Researcher: This site, on a tetratricopeptide repeat protein from Cytophagales, mixes exposed aromatic rings with charged side chains. How does an antibody cover the rings without burying a charge unpaired?

The target is: MQEERLKILLQYLEEEPDEPFNIYGVAMEYLNSNPGKALFYLEQLLNEHPDYVPTYYHAAALYFEMEQFERAKEVYKKGIEIAHQKQNNRAYDELKRAYRMFLDEIE

The starting antibody Fv is: VH: QVQLQQPGAELVKPGASVKLSCKASGYTFTKYAMHWVKQRPGRGLEWIGRIAPRKDLIKYNEKFKSKATLTVDKPSSTAYMQLSSLTSEDSAVYYCARADPSALYAFRYWGQGTTLTVSS VL: QAVVTQESALTTSPGETVTLTCRSSTGAVANRYLANWVQEKPDHLFTGLIGGTDNRLPGVPARFSGSLIGDKAALTITGAQTEDEAIYFCALSTVNSAVFGGGTKLTVL

Backbone model:
């Protein structure tokens, strides 16, 4: 974890706390060093910015790492739906591939 | 500089409703969620719920879903909590507290509280 | 719904280190919650101290720190001062909910 970068990202979040990019940036910085805090911010994105597509891959993967398989499944499916509705073909394809790998792993 | 102004007291009769206010200043009102908290003597604090003004996203404590209604008035930077069907159990001090997402929804700033007395 | 438990009262002396704890009835705090700590001084004066379990809020003295100890969240005051005499509440939260403990009355001799 880069403490100096996290400090800067937290300052951006404080200045614009409702900006999903700022919430996402802090979540990604915590992802490896403090998964509990990362999940908190990813859940904020899921609840308050459900149209922010980048959230879904990382949130679902983190739920899978935490062995919360039903929640991971729900988040993958929702992300695929949102990516389709927004015509984000790259995210749609990436999420579908990740979801297929997830299903193969838990079966 | 951040201030949350609440009326000091409200006196109401059982069965009535009341709308408690929390006027915010010193920050951009729509950027931060507002929480509401109940304090009864000897009972500590109870979280009632929160409202995020920009999107009107509201979360309630299950215990208060049928009692409290949270709203905002963006032009006046004022949060409101309406309490319905009042009983003596609703007599308490009620606080608004501002969330700080950079500190993971910390209760950073508090109003001074409104003392609600429900009396016949 | 979780029950959040704190010591009802603790006594310390100026200069001593004191630790307040916060436990969830549903299991280890680290597994489900982030802890927040709030100070109440006389006449209903509330001030936030800690969010995110270990993040000291701006303007809060460095003697206050938050941590996890075993299954519990903890607030440690290193070098307690007489003005730290207060009631301290923890709240265990998710993004969608918060539950407060009963509060710990800290007396500083």
């Amino acid at each position: 974890m880069q403490e100096e970068r996290l400090k800067i990202l937290l300052q951006y979040l404080e200045e614009e706390p409702d900006e999903p990019f700022n919430i996402y940036g802090v979540a990604m910085e915590y992802l490896n060093s403090n998964p509990g805090k990362a999940l908190f911010y990813l859940e904020q994105l899921l609840n308050e910015h459900p149209d922010y597509v980048p959230t879904y891959y990382h949130a679902a993967a983190l739920y899978f790492e935490m062995e919360q398989f039903e929640r991971a499944k729900e988040v993958y499916k929702k992300g695929i739906e949102i990516a389709h509705q927004k015509q984000n073909n790259r995210a749609y394809d990436e999420l579908k591939r990740a979801y297929r790998m997830f299903l193969d792993e838990i079966e | 500089q951040v201030q949350l102004q609440q009326p000091g007291a409200e006196l109401v009769k059982p069965g009535a409703s009341v709308k408690l206010s929390c006027k915010a200043s010193g920050y951009t009102f729509t950027k931060y969620a507002m929480h509401w908290v109940k304090q009864r003597p000897g009972r500590g604090l109870e979280w009632i719920g929160r409202i995020a003004p920009r999107k009107d996203l509201i979360k309630y404590n299950e215990k208060f879903k049928s009692k409290a209604t949270l709203t905002v008035d963006k032009p006046s930077s004022t949060a409101y909590m309406q309490l319905s069907s009042l009983t003596s159990e609703d007599s308490a001090v009620y606080y608004c507290a501002r969330a700080d997402p950079s500190a993971l929804y910390a209760f950073r700033y508090w109003g001074q509280g409104t003392t609600l007395t429900v009396s016949s | 719904q979780a029950v959040v438990t704190q010591e009802s009262a603790l006594t310390t002396s100026p200069g001593e280190t004191v630790t307040l704890t916060c436990r969830s009835s549903t299991g280890a705090v680290a597994n489900r919650y982030l802890a927040n700590w709030v100070q109440e001084k006389p006449d209903h004066l509330f001030t936030g101290l800690i969010g995110g379990t270990d993040n000291r809020l701006p303007g809060v003295p460095a003697r206050f720190s938050g941590s996890l100890i075993g299954d519990k969240a903890a607030l440690t005051i290193t070098g307690a001062q007489t003005e730290d005499e207060a009631i301290y509440f923890c709240a265990l939260s998710t993004v969608n909910s918060a539950v407060f403990g009963g509060g710990t009355k800290l007396t500083v001799l």

Modeller: Every structure and binding effect here is computed, not measured. Numbering runs sequentially along each chain. Residues marked heavy or light are the antibody's; the rest are the target's.

Researcher: Heavy Arg108 has no steady contact, and light Gly52 grazes Lys37. Tell me if heavy Arg108 to Phe with light Gly52 to Leu compromises binding.

Modeller: Yes, predicted binding is compromised, so the start remains the working design. No reliable pose emerges, and the sparse original contacts don't explain why.

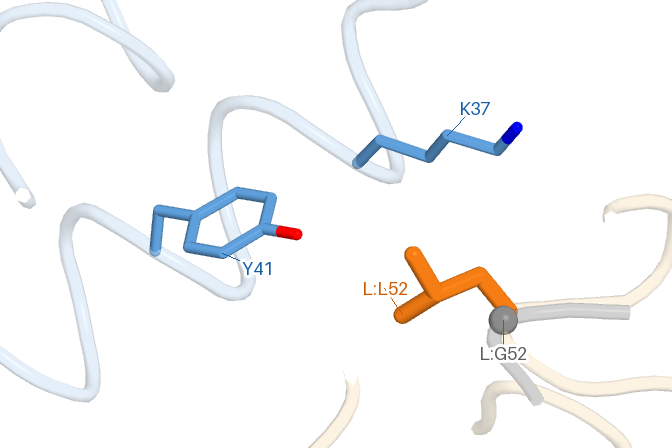
Light Gly52 to Leu near Lys37 and Tyr41, with old side chains gray, new ones orange and target residues blue. These views use one predicted model apiece and draw its polar contacts as dashes; the text follows the consensus of the predictions, so the two can differ.

Researcher: Heavy Ser102 rests on Glu14 and hydrogen-bonds to Tyr41 through its backbone; heavy Leu104 lies against Lys37, Phe40 and Tyr41. Is heavy Ser102 to Thr with heavy Leu104 to Ala predicted to bind more strongly?

Modeller: Yes, and it becomes the working design. Heavy Thr102 keeps those contacts and reaches Leu10, while heavy Ala104 touches Phe40 and gains a backbone hydrogen bond to Tyr41. The added methyl and the trimmed side chain may seat the loop better, though their contributions can't be separated.

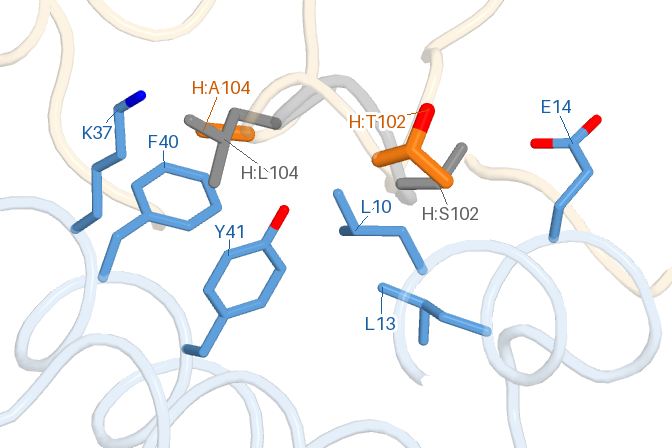
Heavy Ser102 to Thr and Leu104 to Ala, with Leu10, Glu14, Phe40 and Tyr41.

Researcher: Heavy Tyr32 leans on Pro17. Should I prioritize heavy Tyr32 to Asp with heavy Ala104 to Tyr?

Modeller: No, predicted binding falls. Heavy Tyr104 reaches Tyr30, Lys37 and Tyr41, but loses Phe40 and the backbone bond. Heavy Asp32 holds nothing steadily. Heavy Lys55 gains Asp18, while heavy Pro101 leaves Pro17 and heavy Thr102 leaves Leu10, suggesting a displaced loop.

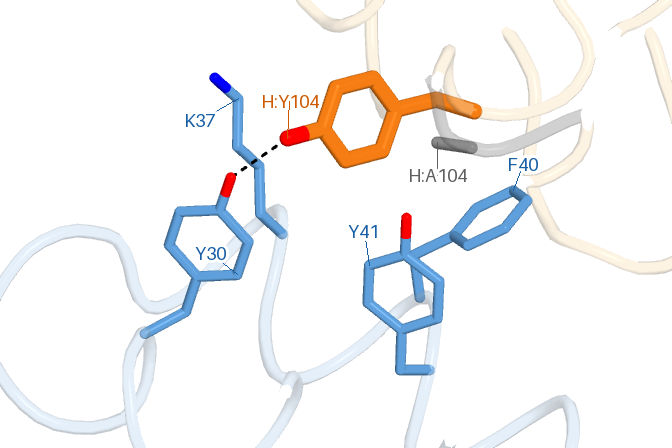
Heavy Ala104 to Tyr among Tyr30, Lys37, Phe40 and Tyr41.

Researcher: Heavy Asp100 makes no lasting contact. Is heavy Asp100 to Tyr an improvement over the working design?

Modeller: No, it's a large predicted step backward, with no dependable pose. Contacts don't explain it; perhaps the aspartate supports the loop's shape.

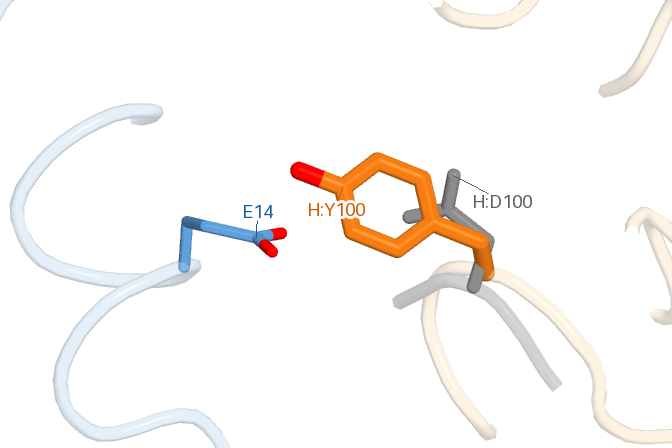
Heavy Asp100 to Tyr near Glu14, overlaid on the earlier pose.

Researcher: Light Leu34 covers Lys37 and Phe40, and light Asp54 forms a salt bridge with Lys37. Is this binder improved by light Leu34 to Phe with light Asp54 to Tyr?

Modeller: It appears not; predicted binding worsens sharply, and the pose is uncertain. Crowding or the lost charge pair could be responsible.

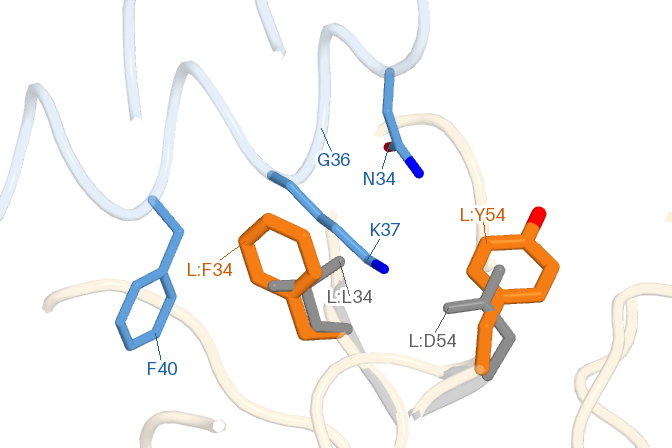
Light Leu34 to Phe and Asp54 to Tyr near Lys37 and Phe40, overlaid on the earlier pose.

Researcher: Heavy Thr102 touches Leu10 and Glu14, and heavy Ala104 touches Phe40. Tell me if heavy Thr102 to Arg with heavy Ala104 back to Leu compromises binding.

Modeller: Yes, severely in the prediction, leaving no trustworthy pose. The start accommodates that leucine, so I suspect the long arginine, despite its potential to pair with Glu14.

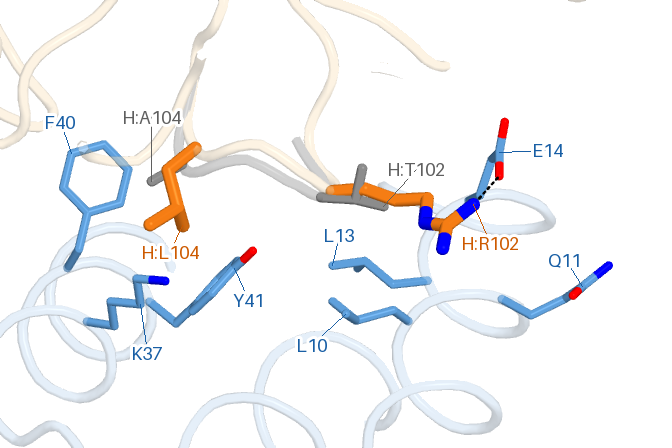
Heavy Thr102 to Arg and Ala104 to Leu, with Leu10, Glu14, Phe40 and Tyr41.

Researcher: Next door, heavy Ala103 only brushes Tyr41. Is heavy Thr102 to Tyr with heavy Ala103 to Phe predicted to bind more strongly?

Modeller: No, much more weakly, without a settled pose. Adjacent rings may overfill the space where the loop's backbone approaches Tyr41.

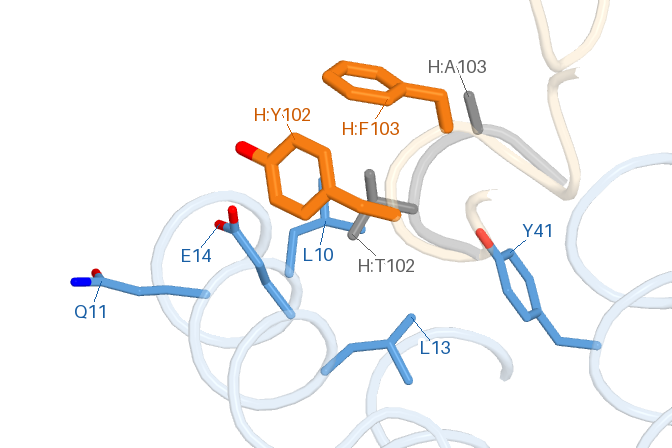
Heavy Thr102 to Tyr and Ala103 to Phe near Leu10, Glu14 and Tyr41.

Researcher: Heavy Tyr105 lies on Phe40 and Gln44, hydrogen-bonding to Gln44 and Glu48. Should I prioritize heavy Tyr105 to Phe with heavy Tyr32 to His, replacing the ring on Pro17?

Modeller: No, predicted binding falls steeply and the placement is unreliable. Phenylalanine lacks the hydroxyl for those bonds, a plausible cause, but the histidine may contribute.

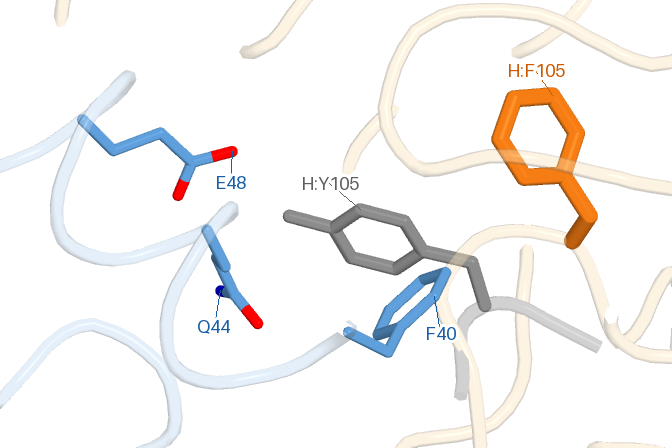
Heavy Tyr105 to Phe near Phe40, Gln44 and Glu48, overlaid on the earlier pose.

Researcher: Heavy Leu57 rests against Glu48. Is heavy Leu57 to Gly an improvement when combined with heavy Ala103 to Pro, at the edge of Tyr41?

Modeller: No, it's predicted to be far worse, with no convincing pose. Glycine removes a packing side chain and proline restricts the backbone; either could matter.

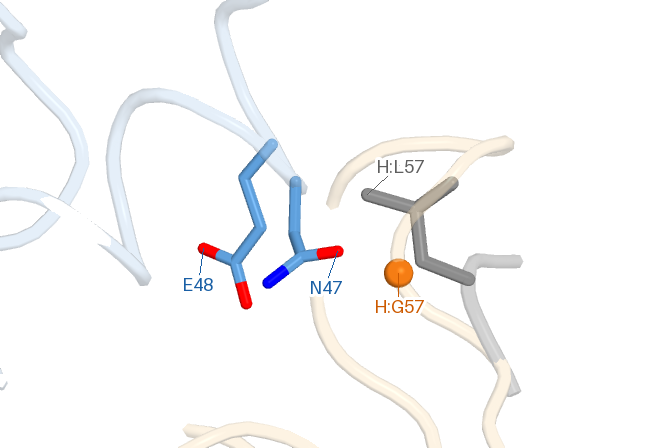
Heavy Leu57 to Gly beside Asn47 and Glu48.

Researcher: Heavy Lys31 bonds to the Glu15 backbone and pairs with Glu16. It and heavy Pro101 both touch Pro17. Is this binder improved by heavy Lys31 to Arg with heavy Pro101 to Tyr?

Modeller: It appears not; predicted binding drops heavily and no clear pose forms. Arginine keeps the charge, so I tentatively suspect losing the proline, whose backbone bonds to Tyr41.

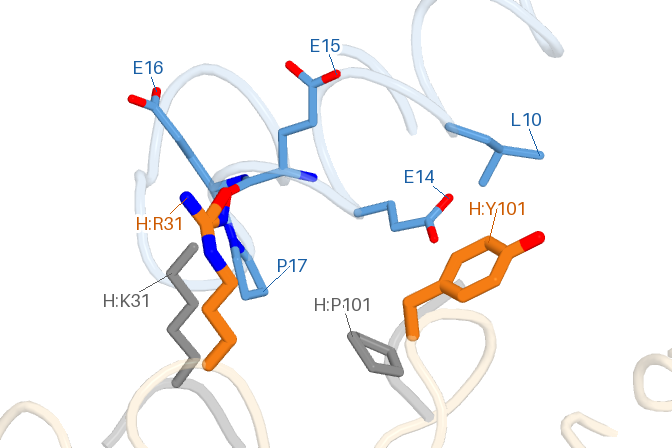
Heavy Lys31 to Arg and Pro101 to Tyr, with Glu14, Glu15, Glu16 and Pro17.

Researcher: Tell me if heavy Thr102 to Trp alone, against Leu10 and Glu14, compromises binding.

Modeller: Yes, predicted binding suffers greatly, and the pose is unresolved. Alongside the arginine and tyrosine designs, this single mutation suggests room for only a small side chain.

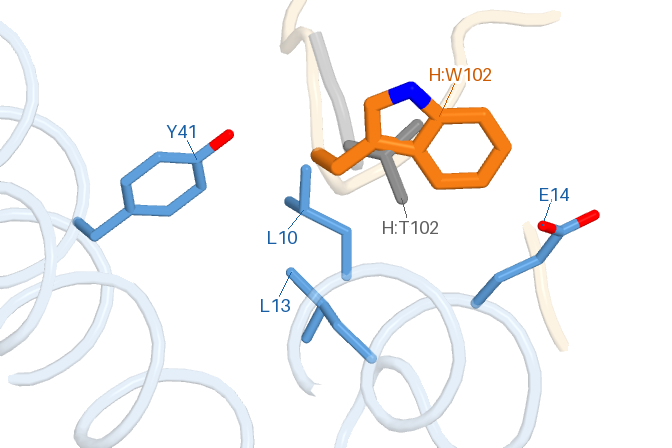
Heavy Thr102 to Trp among Leu10, Leu13, Glu14 and Tyr41.

Researcher: Is heavy Tyr105 to Arg, replacing the ring that meets Phe40, Gln44 and Glu48, predicted to bind more strongly?

Modeller: No, far more weakly, with no firm placement. Arginine could pair with Glu48, but this spot probably needs ring and hydroxyl together, which also fits the phenylalanine design.

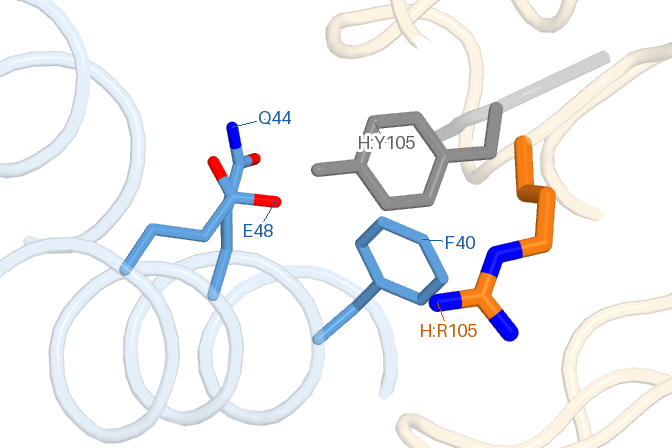
Heavy Tyr105 to Arg near Phe40, Gln44 and Glu48, overlaid on the earlier pose.

Researcher: Should I prioritize light Asp54 to Pro, at the salt bridge with Lys37?

Modeller: No, predicted binding plunges and the pose is doubtful. Proline removes the charge and may also distort the loop.

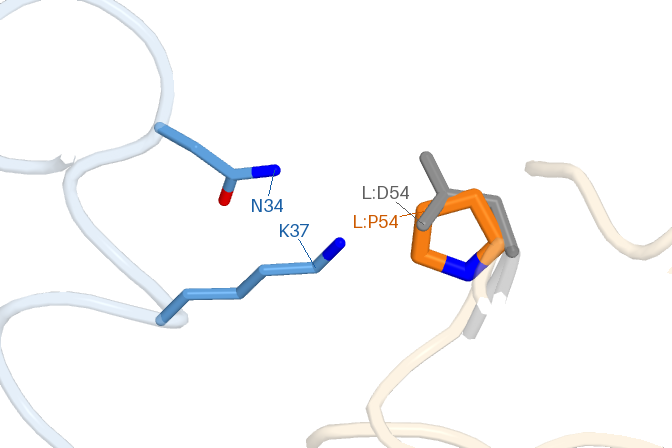
Light Asp54 to Pro near Asn34 and Lys37, overlaid on the earlier pose.

Researcher: Is light Asp54 to Asn, facing the same lysine, an improvement over the working design?

Modeller: No, another large predicted setback without a reliable pose. Asparagine is nearly the same shape but neutral, so lost charge is the likeliest thread linking all the replacements here.

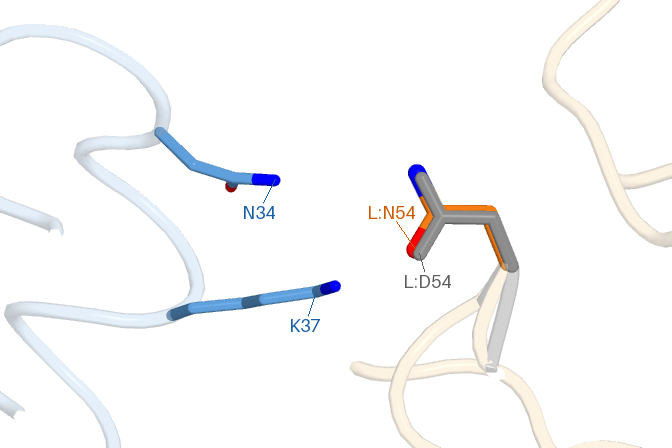
Light Asp54 to Asn near Asn34 and Lys37, overlaid on the earlier pose.

Researcher: Light Val95 sits against Phe40, Glu43 and Gln44. Is this binder improved by light Val95 to Phe?

Modeller: It appears so, by a large predicted margin, making this the working design. The ring keeps those contacts and extends to Asn47 and Glu48, probably covering helix surface that valine can't reach. Heavy Tyr32 gains a hydrogen bond to Glu14 and light Leu34 meets Gly36, although heavy Arg50 loses its salt bridge with Glu48.

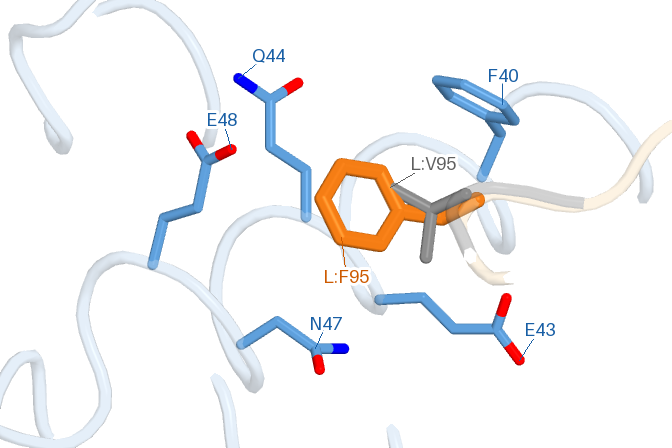
Light Val95 to Phe along Phe40, Glu43, Gln44, Asn47 and Glu48.

Researcher: Heavy Lys55 skims Glu48 and His49. Tell me if heavy Lys55 to Arg with light Phe95 to Pro, replacing that ring, compromises binding.

Modeller: Yes, predicted binding is far weaker. Heavy Arg55 pairs with Asp18 and hydrogen-bonds to His49 and the Glu48 backbone, while heavy Arg54 switches from Asp18 to Glu16. Light Pro95 no longer reaches Asn47 or Glu48, and the new polar contacts apparently don't compensate.

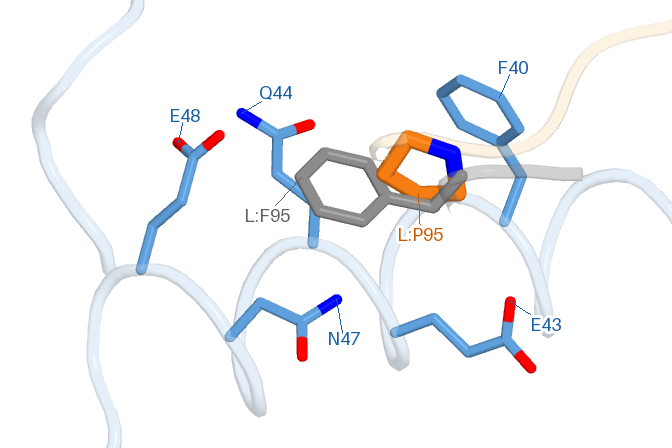
Light Phe95 to Pro, with Phe40, Glu43, Gln44, Asn47 and Glu48.

Researcher: Is light Phe95 to Pro alone, on that same helix, predicted to bind more strongly than the working design?

Modeller: No, much more weakly, and without a credible pose. Proline suffices for a large loss, probably through reduced coverage or an altered backbone.

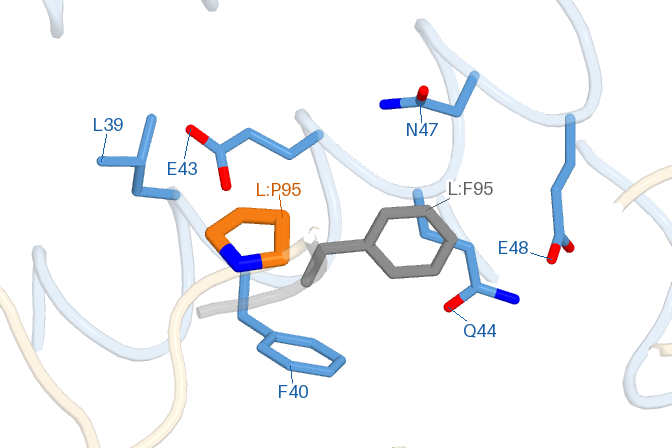
Light Phe95 to Pro near Phe40, Gln44 and Glu48, overlaid on the earlier pose.

Researcher: Light Asn55 hydrogen-bonds to Lys37, and light Thr94 hardly meets Phe40 and Glu43. Should I prioritize light Asn55 to Asp with light Thr94 to Asn?

Modeller: Yes, predicted binding rises, and both mutations are kept. Light Asp55 joins light Asp54 in salt-bridging Lys37, while light Asn94 stays peripheral. The added charge pair is the plausible reason, though neither mutation appears alone.

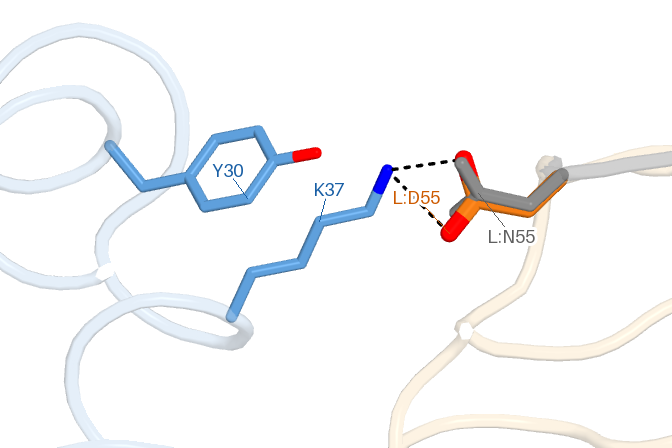
Light Asn55 to Asp beside Tyr30 and Lys37.

Researcher: Which design is best overall?

Modeller: That last one, with heavy Thr102 and Ala104 plus light Asp55, Asn94 and Phe95. Its predicted binding is far better than the start's, with a confidently modelled interface.

Its sequence is: VH: QVQLQQPGAELVKPGASVKLSCKASGYTFTKYAMHWVKQRPGRGLEWIGRIAPRKDLIKYNEKFKSKATLTVDKPSSTAYMQLSSLTSEDSAVYYCARADPTAAYAFRYWGQGTTLTVSS VL: QAVVTQESALTTSPGETVTLTCRSSTGAVANRYLANWVQEKPDHLFTGLIGGTDDRLPGVPARFSGSLIGDKAALTITGAQTEDEAIYFCALSNFNSAVFGGGTKLTVL

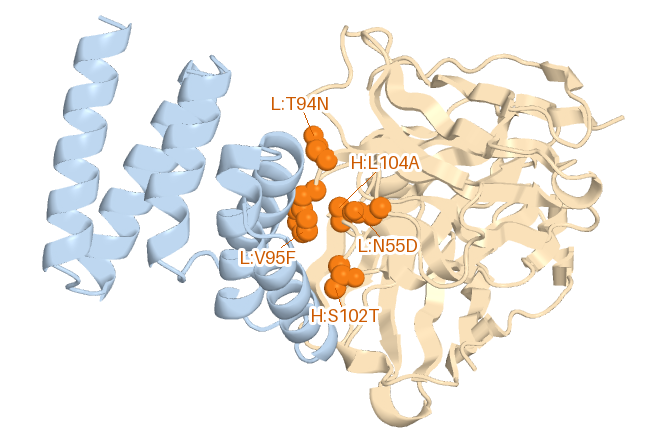
The final complex, target pale blue and binder pale orange, with side chains that differ from the start as orange spheres.

Researcher: What does this target want from a binder?

Modeller: The predictions favor a compact heavy loop, with heavy Pro101, Thr102 and Ala104 hydrogen-bonding through their backbones to Tyr41, and the threonine nestled against Leu10, Leu13 and Glu14. Along the helix from Phe40 to Glu48, they favor rings: heavy Tyr105 with its hydroxyl, and light Phe95 for broad coverage. At Lys37 they favor negative charge, from light Asp54 and probably light Asp55.

They disfavor bulk at heavy 102, tyrosine at heavy 100, arginine at heavy 105, proline at light 95 and a neutral residue at light 54.